Q: What surface of the target does the binder cover?

A: A helical, largely hydrophobic face of the flagellar basal-body rod protein FlgC from Alphaproteobacteria, with charged residues at one end. All structures and outcomes here are predicted by a model, and none is measured.

Q: The target sequence is MSGPIPDVTTIIGSGLLAERERMGLIASNIANADSVTVPGAQPYRAREPVFAAEPALNGSAADRVVVAGVVESAAPPKMTYDPGNPRADARGYVQGSNVDPAQQMTDLISATQNYAADIAVLDQSNKLDQAMLRSFIA

The starting design, a 67-residue minibinder, is MSSSESFEKYYELQKELQKVAKNPSKEKMKAFKERVKQYKEYYASEGDEELEDLAELIEEALSAFLN

In silico complex, binder last:
């Protein structure tokens, strides 16, 4: 049975998983940024994770970050007038995605910074544990 | 776990990512992707699974941009 308070490894591990999922969504959005909607289908819309703090099961104040869901951006898809295009609708418009590549690049920078910060905390926590163990054994 | 050298290489990689993002071009992203691949190989050789994973994720995102 786990203790009443989750350790730093558990808390950081959940944050790393959340940022890993975020970076996966960023890559997926970029890969679909130039997609063209087949008539009658839904356009690709940018996907974003919803993060939530999940209370520790033992009633502790310590929280962990989880991905509570994935939502789609409400921004309108790009519409380009191109009536000769086989993918154009009855009005002559070609529907693209609503992905903004510049925003995705900004999000990538943020995600990589958060991921590395969590790794650094985990590394410092491990060094502290090792120092305490050596002190205890001596 | 990450060494001080592994973090130094990561901070260089982060600076380069920010420079590429400021003034992006396919040439810069392609060159940066090759450097990320080299860092990924370095982290793999050092057993730094966390920074290797981070480098892999950056590489995948850059590949999507270069499509």
């Amino acid at each position: 049975m786990s203790g009443p308070i989750p350790d730093v490894t558990t808390i950081i591990g959940s944050g790393l998983l959340a940022e890993r999922e975020r970076m996966g969504l960023i890559a997926s959005n970029i890969a679909n940024a130039d997609s063209v909607t087949v008539p009658g289908a839904q356009p690709y819309r940018a996907r974003e994770p919803v993060f939530a703090a999940e209370p520790a099961l033992n009633g502790s104040a310590a929280d962990r970050v989880v991905v509570a869901g994935v939502v789609e951006s409400a921004a309108p898809p790009k519409m380009t007038y191109d009536p000769g295009n086989p993918r154009a609708d009855a009005r002559g418009y070609v529907q693209g995605s609503n992905v903004d590549p510049a925003q995705q690049m900004t999000d990538l920078i943020s995600a990589t910074q958060n991921y590395a910060a969590d790794i650094a905390v985990l590394d410092q926590s491990n060094k502290l544990d090792q120092a305490m163990l050596r002190s205890f054994i001596a | 776990m990450s060494s001080s050298e592994s973090f130094e290489k990561y901070y260089e990689l982060q600076k380069e990512l920010q420079k590429v993002a400021k003034n992006p071009s396919k040439e810069k992203m392609k060159a940066f992707k090759e450097r990320v691949k080299q860092y990924k190989e370095y982290y793999a050789s050092e057993g730094d699974e966390e920074l290797e994973d981070l480098a892999e994720l950056i590489e995948e995102a850059l590949s999507a941009f270069l499509n």

How do they meet?

A: The binder's first helix lies along the target from M105 to D123. Its third helix covers target residues including M23, I30, L108 and Y115, with binder D53 forming a salt bridge to target R20.

Q: What happens to this template with the mutations Q18K and A61V?

A: Computed binding goes up, and this mutant becomes the template. In the third helix, A61 touches only target L108, while valine also reaches I26 and A27, plausibly filling a hydrophobic hollow. K18, in the first helix, keeps glutamine's contact with target I109. Either mutation could contribute.

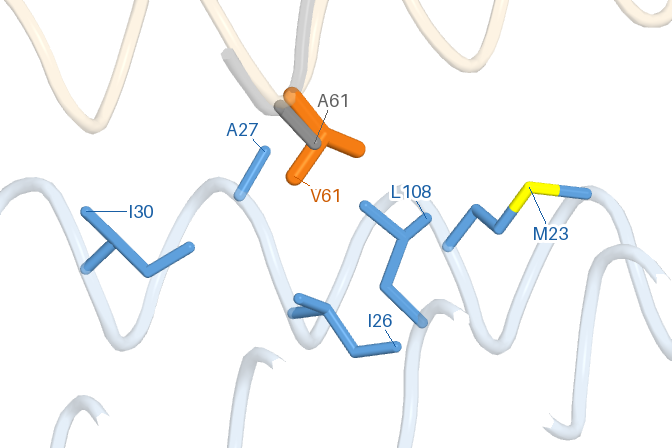
A61V near target I26, A27 and L108, with the old side chain gray, the new one orange and target residues blue. These views use one predicted model apiece and draw its polar contacts as dashes; the text follows the consensus of the predictions, so the two can differ.

Q: And D48R, L54Q, L57K and N67Q?

A: The mutant comes out ahead in the prediction and is the new template. Loop residue D48 has no lasting target contact, but arginine forms a salt bridge with target D123. Q54 and K57 touch fewer residues than the leucines, though both keep target M23, and Q67 grazes target A31. The new charge pair may help, but its effect is not isolated.

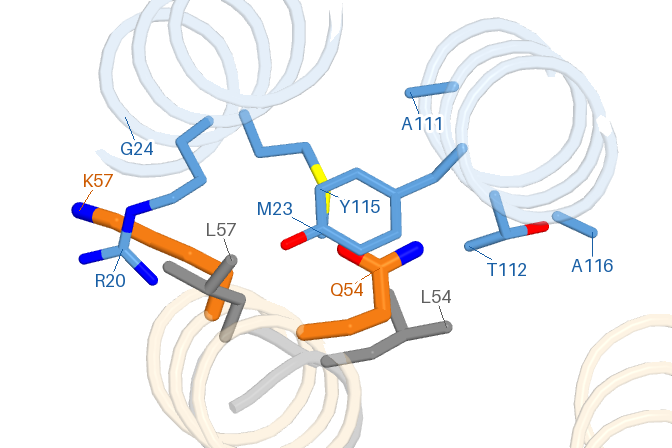
L54Q and L57K near target R20, M23, T112 and Y115.

Q: What about L51Q with K57R?

A: It is inferior by the score, so the template stays. R57 brings its positive charge close to target R20, which suggests repulsion. Q51 still meets target I119, but puts a polar group against a hydrophobic one.

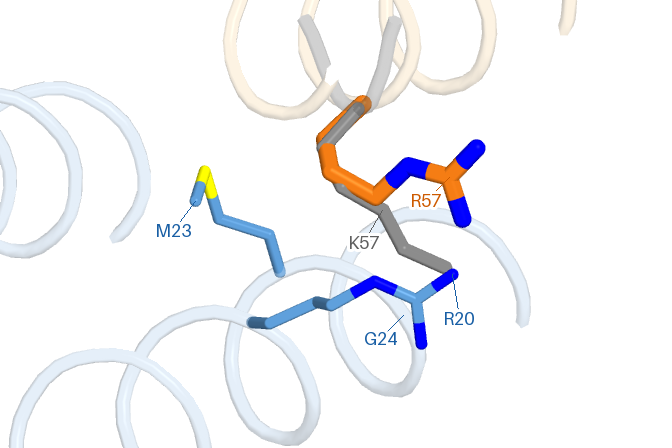
K57R beside target R20 and M23.

Q: How do K18Q, I58V, E60I and F65D fare?

A: The modelled interface deteriorates. F65 rests against target I30, P101 and M105, and aspartate keeps none of these, a likely cost. The binder shifts, with V58 meeting target L108 instead of T112 and Q18 only brushing I109. I60 keeps target A27.

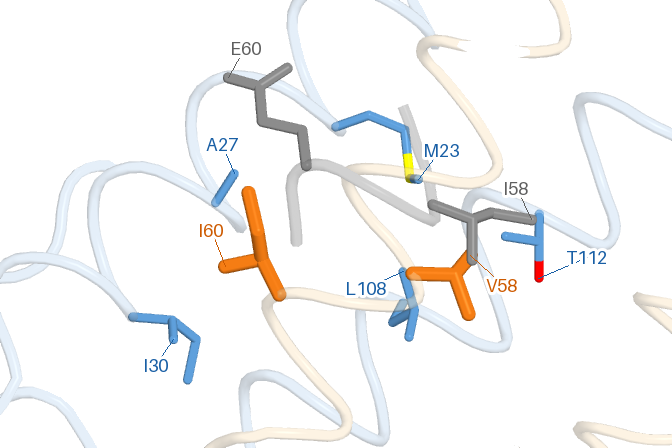
I58V and E60I near target A27, L108 and T112.

Q: Suppose the mutations are S3H, M29Y, Q54I and V61Y?

A: Computed binding goes down sharply. Y61 touches more of the target than valine, including Q104 and M105, but binder residues 60, 61 and 64 all lose target A27, as though the ring props the helix away. I54 trades target M23 for T112, Y29 leans on target M105, and H3 remains peripheral.

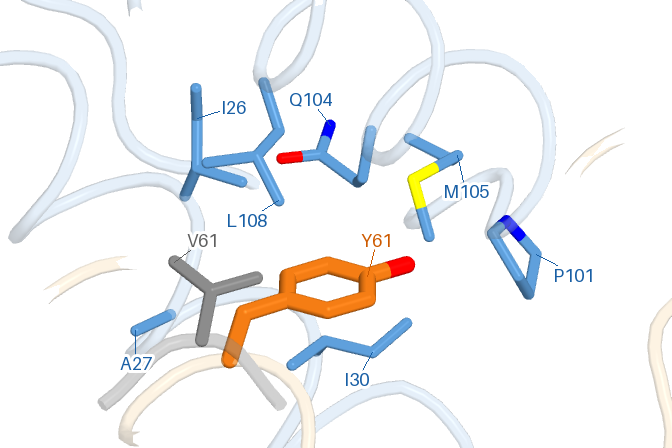
V61Y among target I26, I30, Q104, M105 and L108.

Q: What of Q14M, L17K, F65R and Q67R?

A: This mutant falls far behind in the prediction, and the model cannot place it reliably. In the template, L17 covers target L108 and I109, and F65 covers another nonpolar patch. Charging both probably matters more than altering the lightly engaged Q14 and Q67.

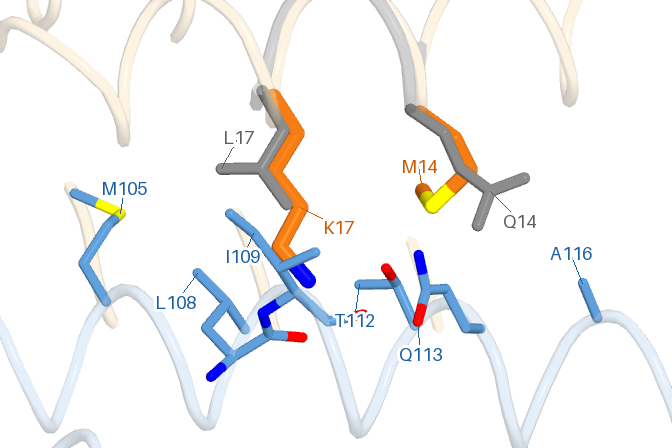
L17K and Q14M laid onto the template's pose, near target L108, I109 and T112.

Q: And Y10W with E50Y?

A: By the score it is far inferior. W10 keeps target A116 but loses tyrosine's hydrogen bond to the backbone of target T112. Y50 retains target L16, I119 and L122, while the backbone hydrogen bond with Y115 disappears. Hydrogen bonds gained by binder D53 and Q54 apparently do not compensate.

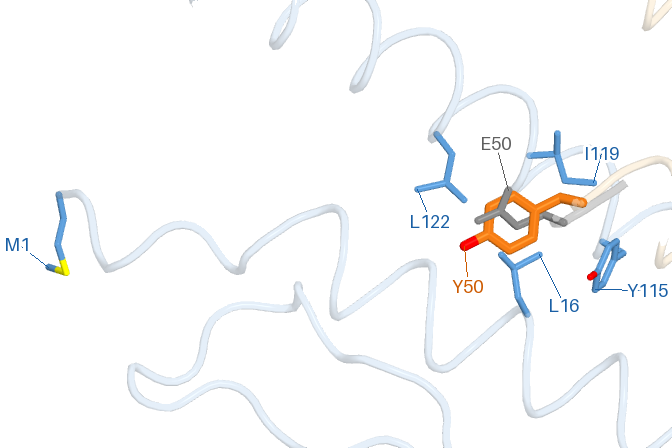
E50Y near target L16, Y115, I119 and L122.

Q: How about Y10M, L17M, K57W and V61W?

A: The modelled interface deteriorates badly, with no dependable arrangement to inspect. Methionine lacks the Y10 hydroxyl, and two tryptophans may crowd the helix carrying target M23 and A27.

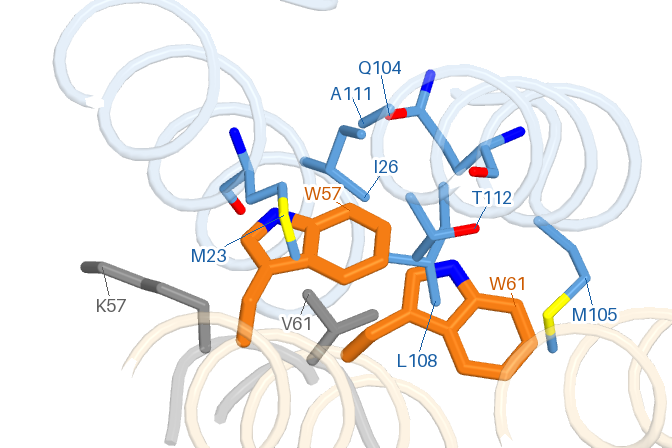
V61W and K57W laid onto the template's pose, near target M23, I26 and L108.

Q: What do Q54Y and Q67I do?

A: Computed binding drops steeply. Y54 keeps target Y115 but exchanges M23 for T112, as isoleucine does, and I67 loses a faint contact with target A31. Losing M23 may matter, though these small differences hardly explain so large a fall.

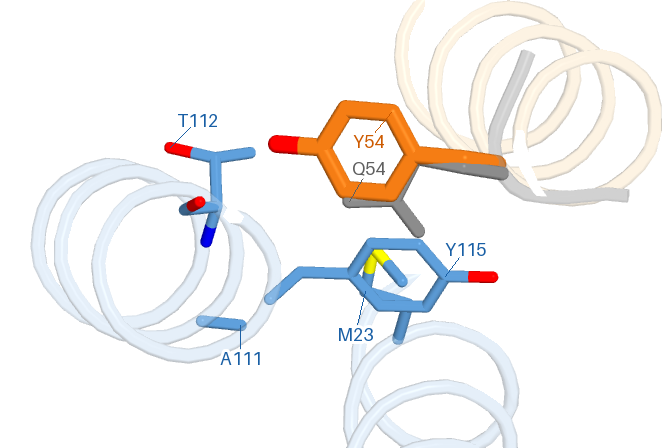
Q54Y near target M23, T112 and Y115.

Q: And Y10H with E50I?

A: The pair comes out far behind in the prediction. H10 lacks the hydrogen bond to target T112. I50 reaches target L133, but loses L122 and the backbone hydrogen bond with Y115. The same two bonds vanish with Y10W and E50Y, hinting that they matter together.

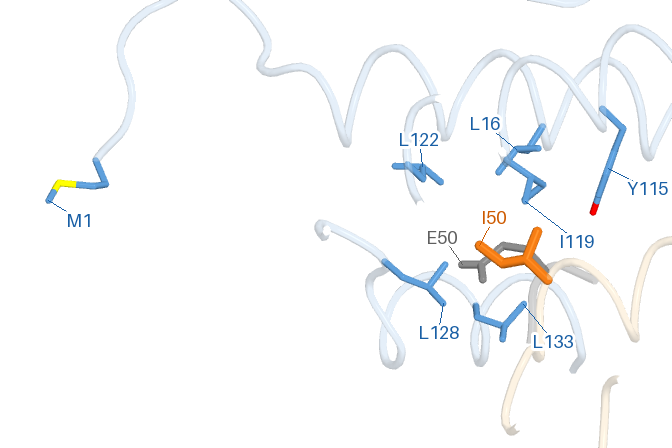
E50I near target L16, Y115, I119 and L133.

Q: Where do Q54E, V61Q, A64Q and F65I lead?

A: To a mutant far inferior by the score, whose position on the target is uncertain. Template residues V61, A64 and F65 cover the nonpolar patch around target A27 and I30, which probably suits neither two polar amides nor the loss of the ring. E54 adds a charge beside target M23.

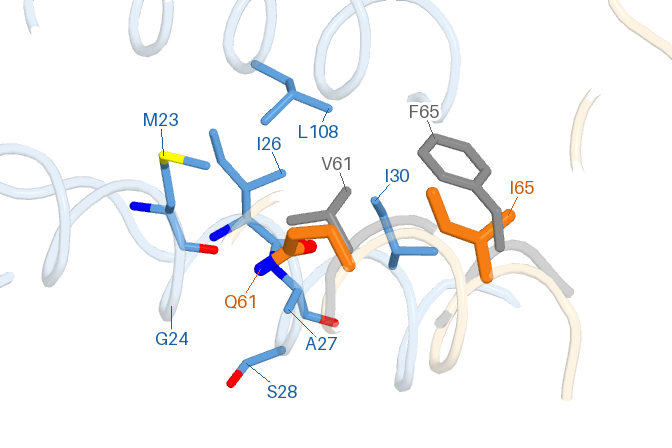
F65I and V61Q laid onto the template's pose, near target I26, A27, I30 and L108.

Q: What about Q14R, K18T, I58V and V61A?

A: Computed binding goes down a long way, and no trustworthy pose emerges. Shortening K18, I58 and V61 may thin the cover over target I109, T112 and I26. The starting design holds a pose with A61, so that mutation alone seems an unlikely cause.

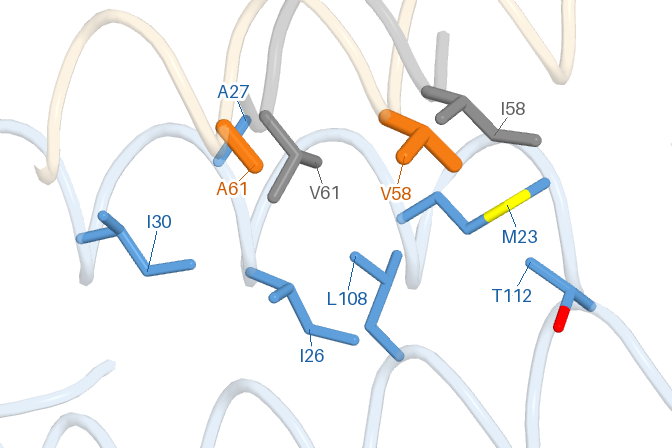
V61A and I58V near target I26, A27, L108 and T112.

Q: And K18L with Q54N?

A: The modelled interface deteriorates. L18 touches target I109 just as lysine does. N54, one carbon shorter than glutamine, keeps target Y115 but not M23, suggesting that reach counts here.

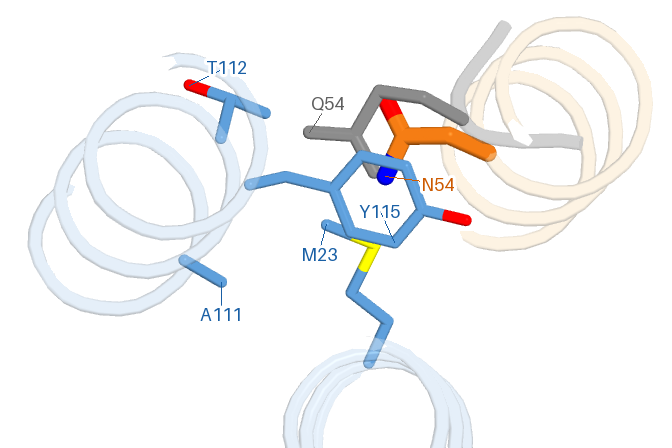
Q54N near target M23 and Y115.

Q: How do Q14T and A64Y compare with the template?

A: They come out about level in the prediction, and the template is kept. Y64 gives up target A27 and A31 but reaches A33 and P101 and hydrogen-bonds to D34, while T14 settles against target T112. The binder's Y10 hydrogen bond and R48 salt bridge are lost, so gains and losses may cancel.

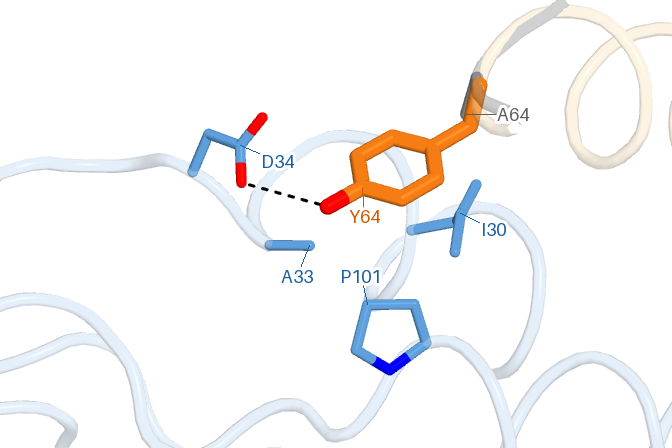
A64Y near target I30, D34 and P101, with the old binder laid onto the new pose.

Q: What follows from Q14K and L17D?

A: Computed binding falls heavily, and the model finds no convincing placement. Aspartate would put a charge where leucine covers target L108 and I109, a probable mismatch, as with L17K. Lysine replacing the lightly engaged Q14 could also contribute.

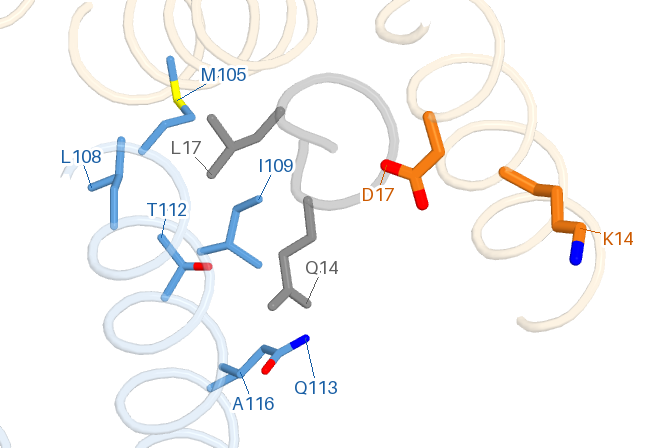
L17D and Q14K laid onto the template's pose, near target L108, I109 and T112.

Q: And K18F, Q54W, E60V and V61Y?

A: That mutant is greatly inferior by the score, and its contacts cannot be read reliably. Rings at 54 and 61 may overcrowd the third helix's contact with target M23 and A27, although V60 and F18 cannot be excluded as causes.

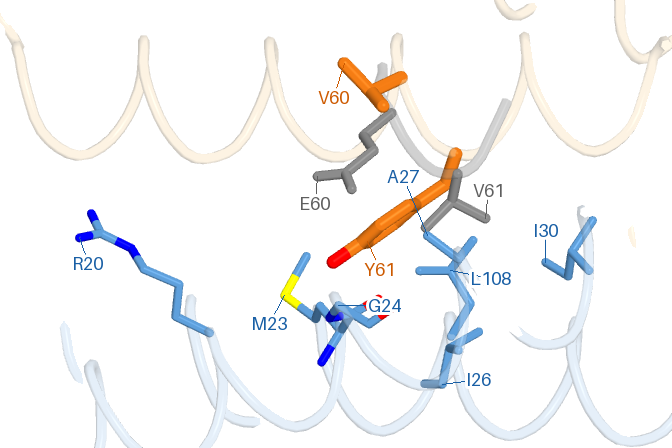
V61Y and E60V near target I26, A27 and L108.

Q: What about A21V with E50K?

A: It comes out behind in the prediction. V21 adds target I109 to M105, and K50 keeps glutamate's contacts, including the backbone hydrogen bond. The contacts do not explain the decline.

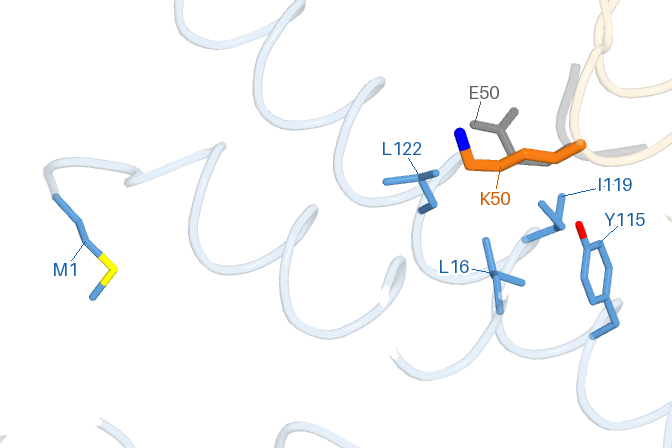
E50K near target L16, Y115, I119 and L122.

Q: Which design is best overall?

A: The template carrying Q18K, D48R, L54Q, L57K, A61V and N67Q, which is far superior to the start by the score and has a confidently predicted interface.

Its sequence is MSSSESFEKYYELQKELKKVAKNPSKEKMKAFKERVKQYKEYYASEGREELEDQAEKIEEVLSAFLQ

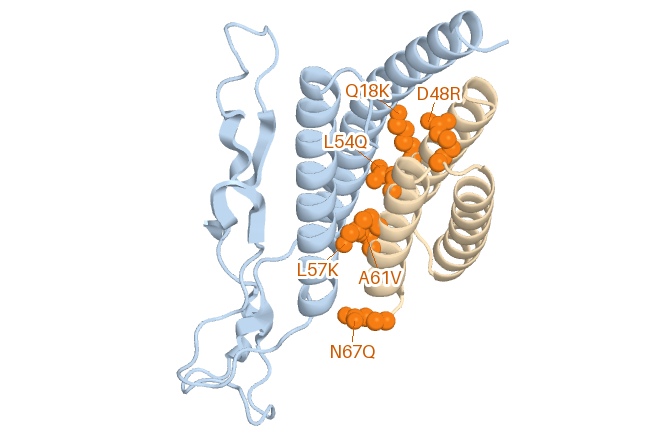
The final complex, with the target pale blue, the binder pale orange and side chains that differ from the start as orange spheres.

Q: What does this target want from a binder?

A: The predictions favor hydrophobic side chains along its nonpolar face: binder F7 and L51 at target I119, L17 at L108 and I109, I58 at T112, a compact V61 at I26 and A27, and an aromatic F65 at I30 and M105. They favor binder Q54 and K57 reaching target M23, Y10 and E50 with their hydrogen bonds, and R48 and D53 opposite target D123 and R20.

They disfavor charges at binder positions 17 and 65, large rings at 54 and 61, and arginine at 57, while 64 can accommodate tyrosine. Because every mutant combines mutations, these preferences for single positions remain inferences.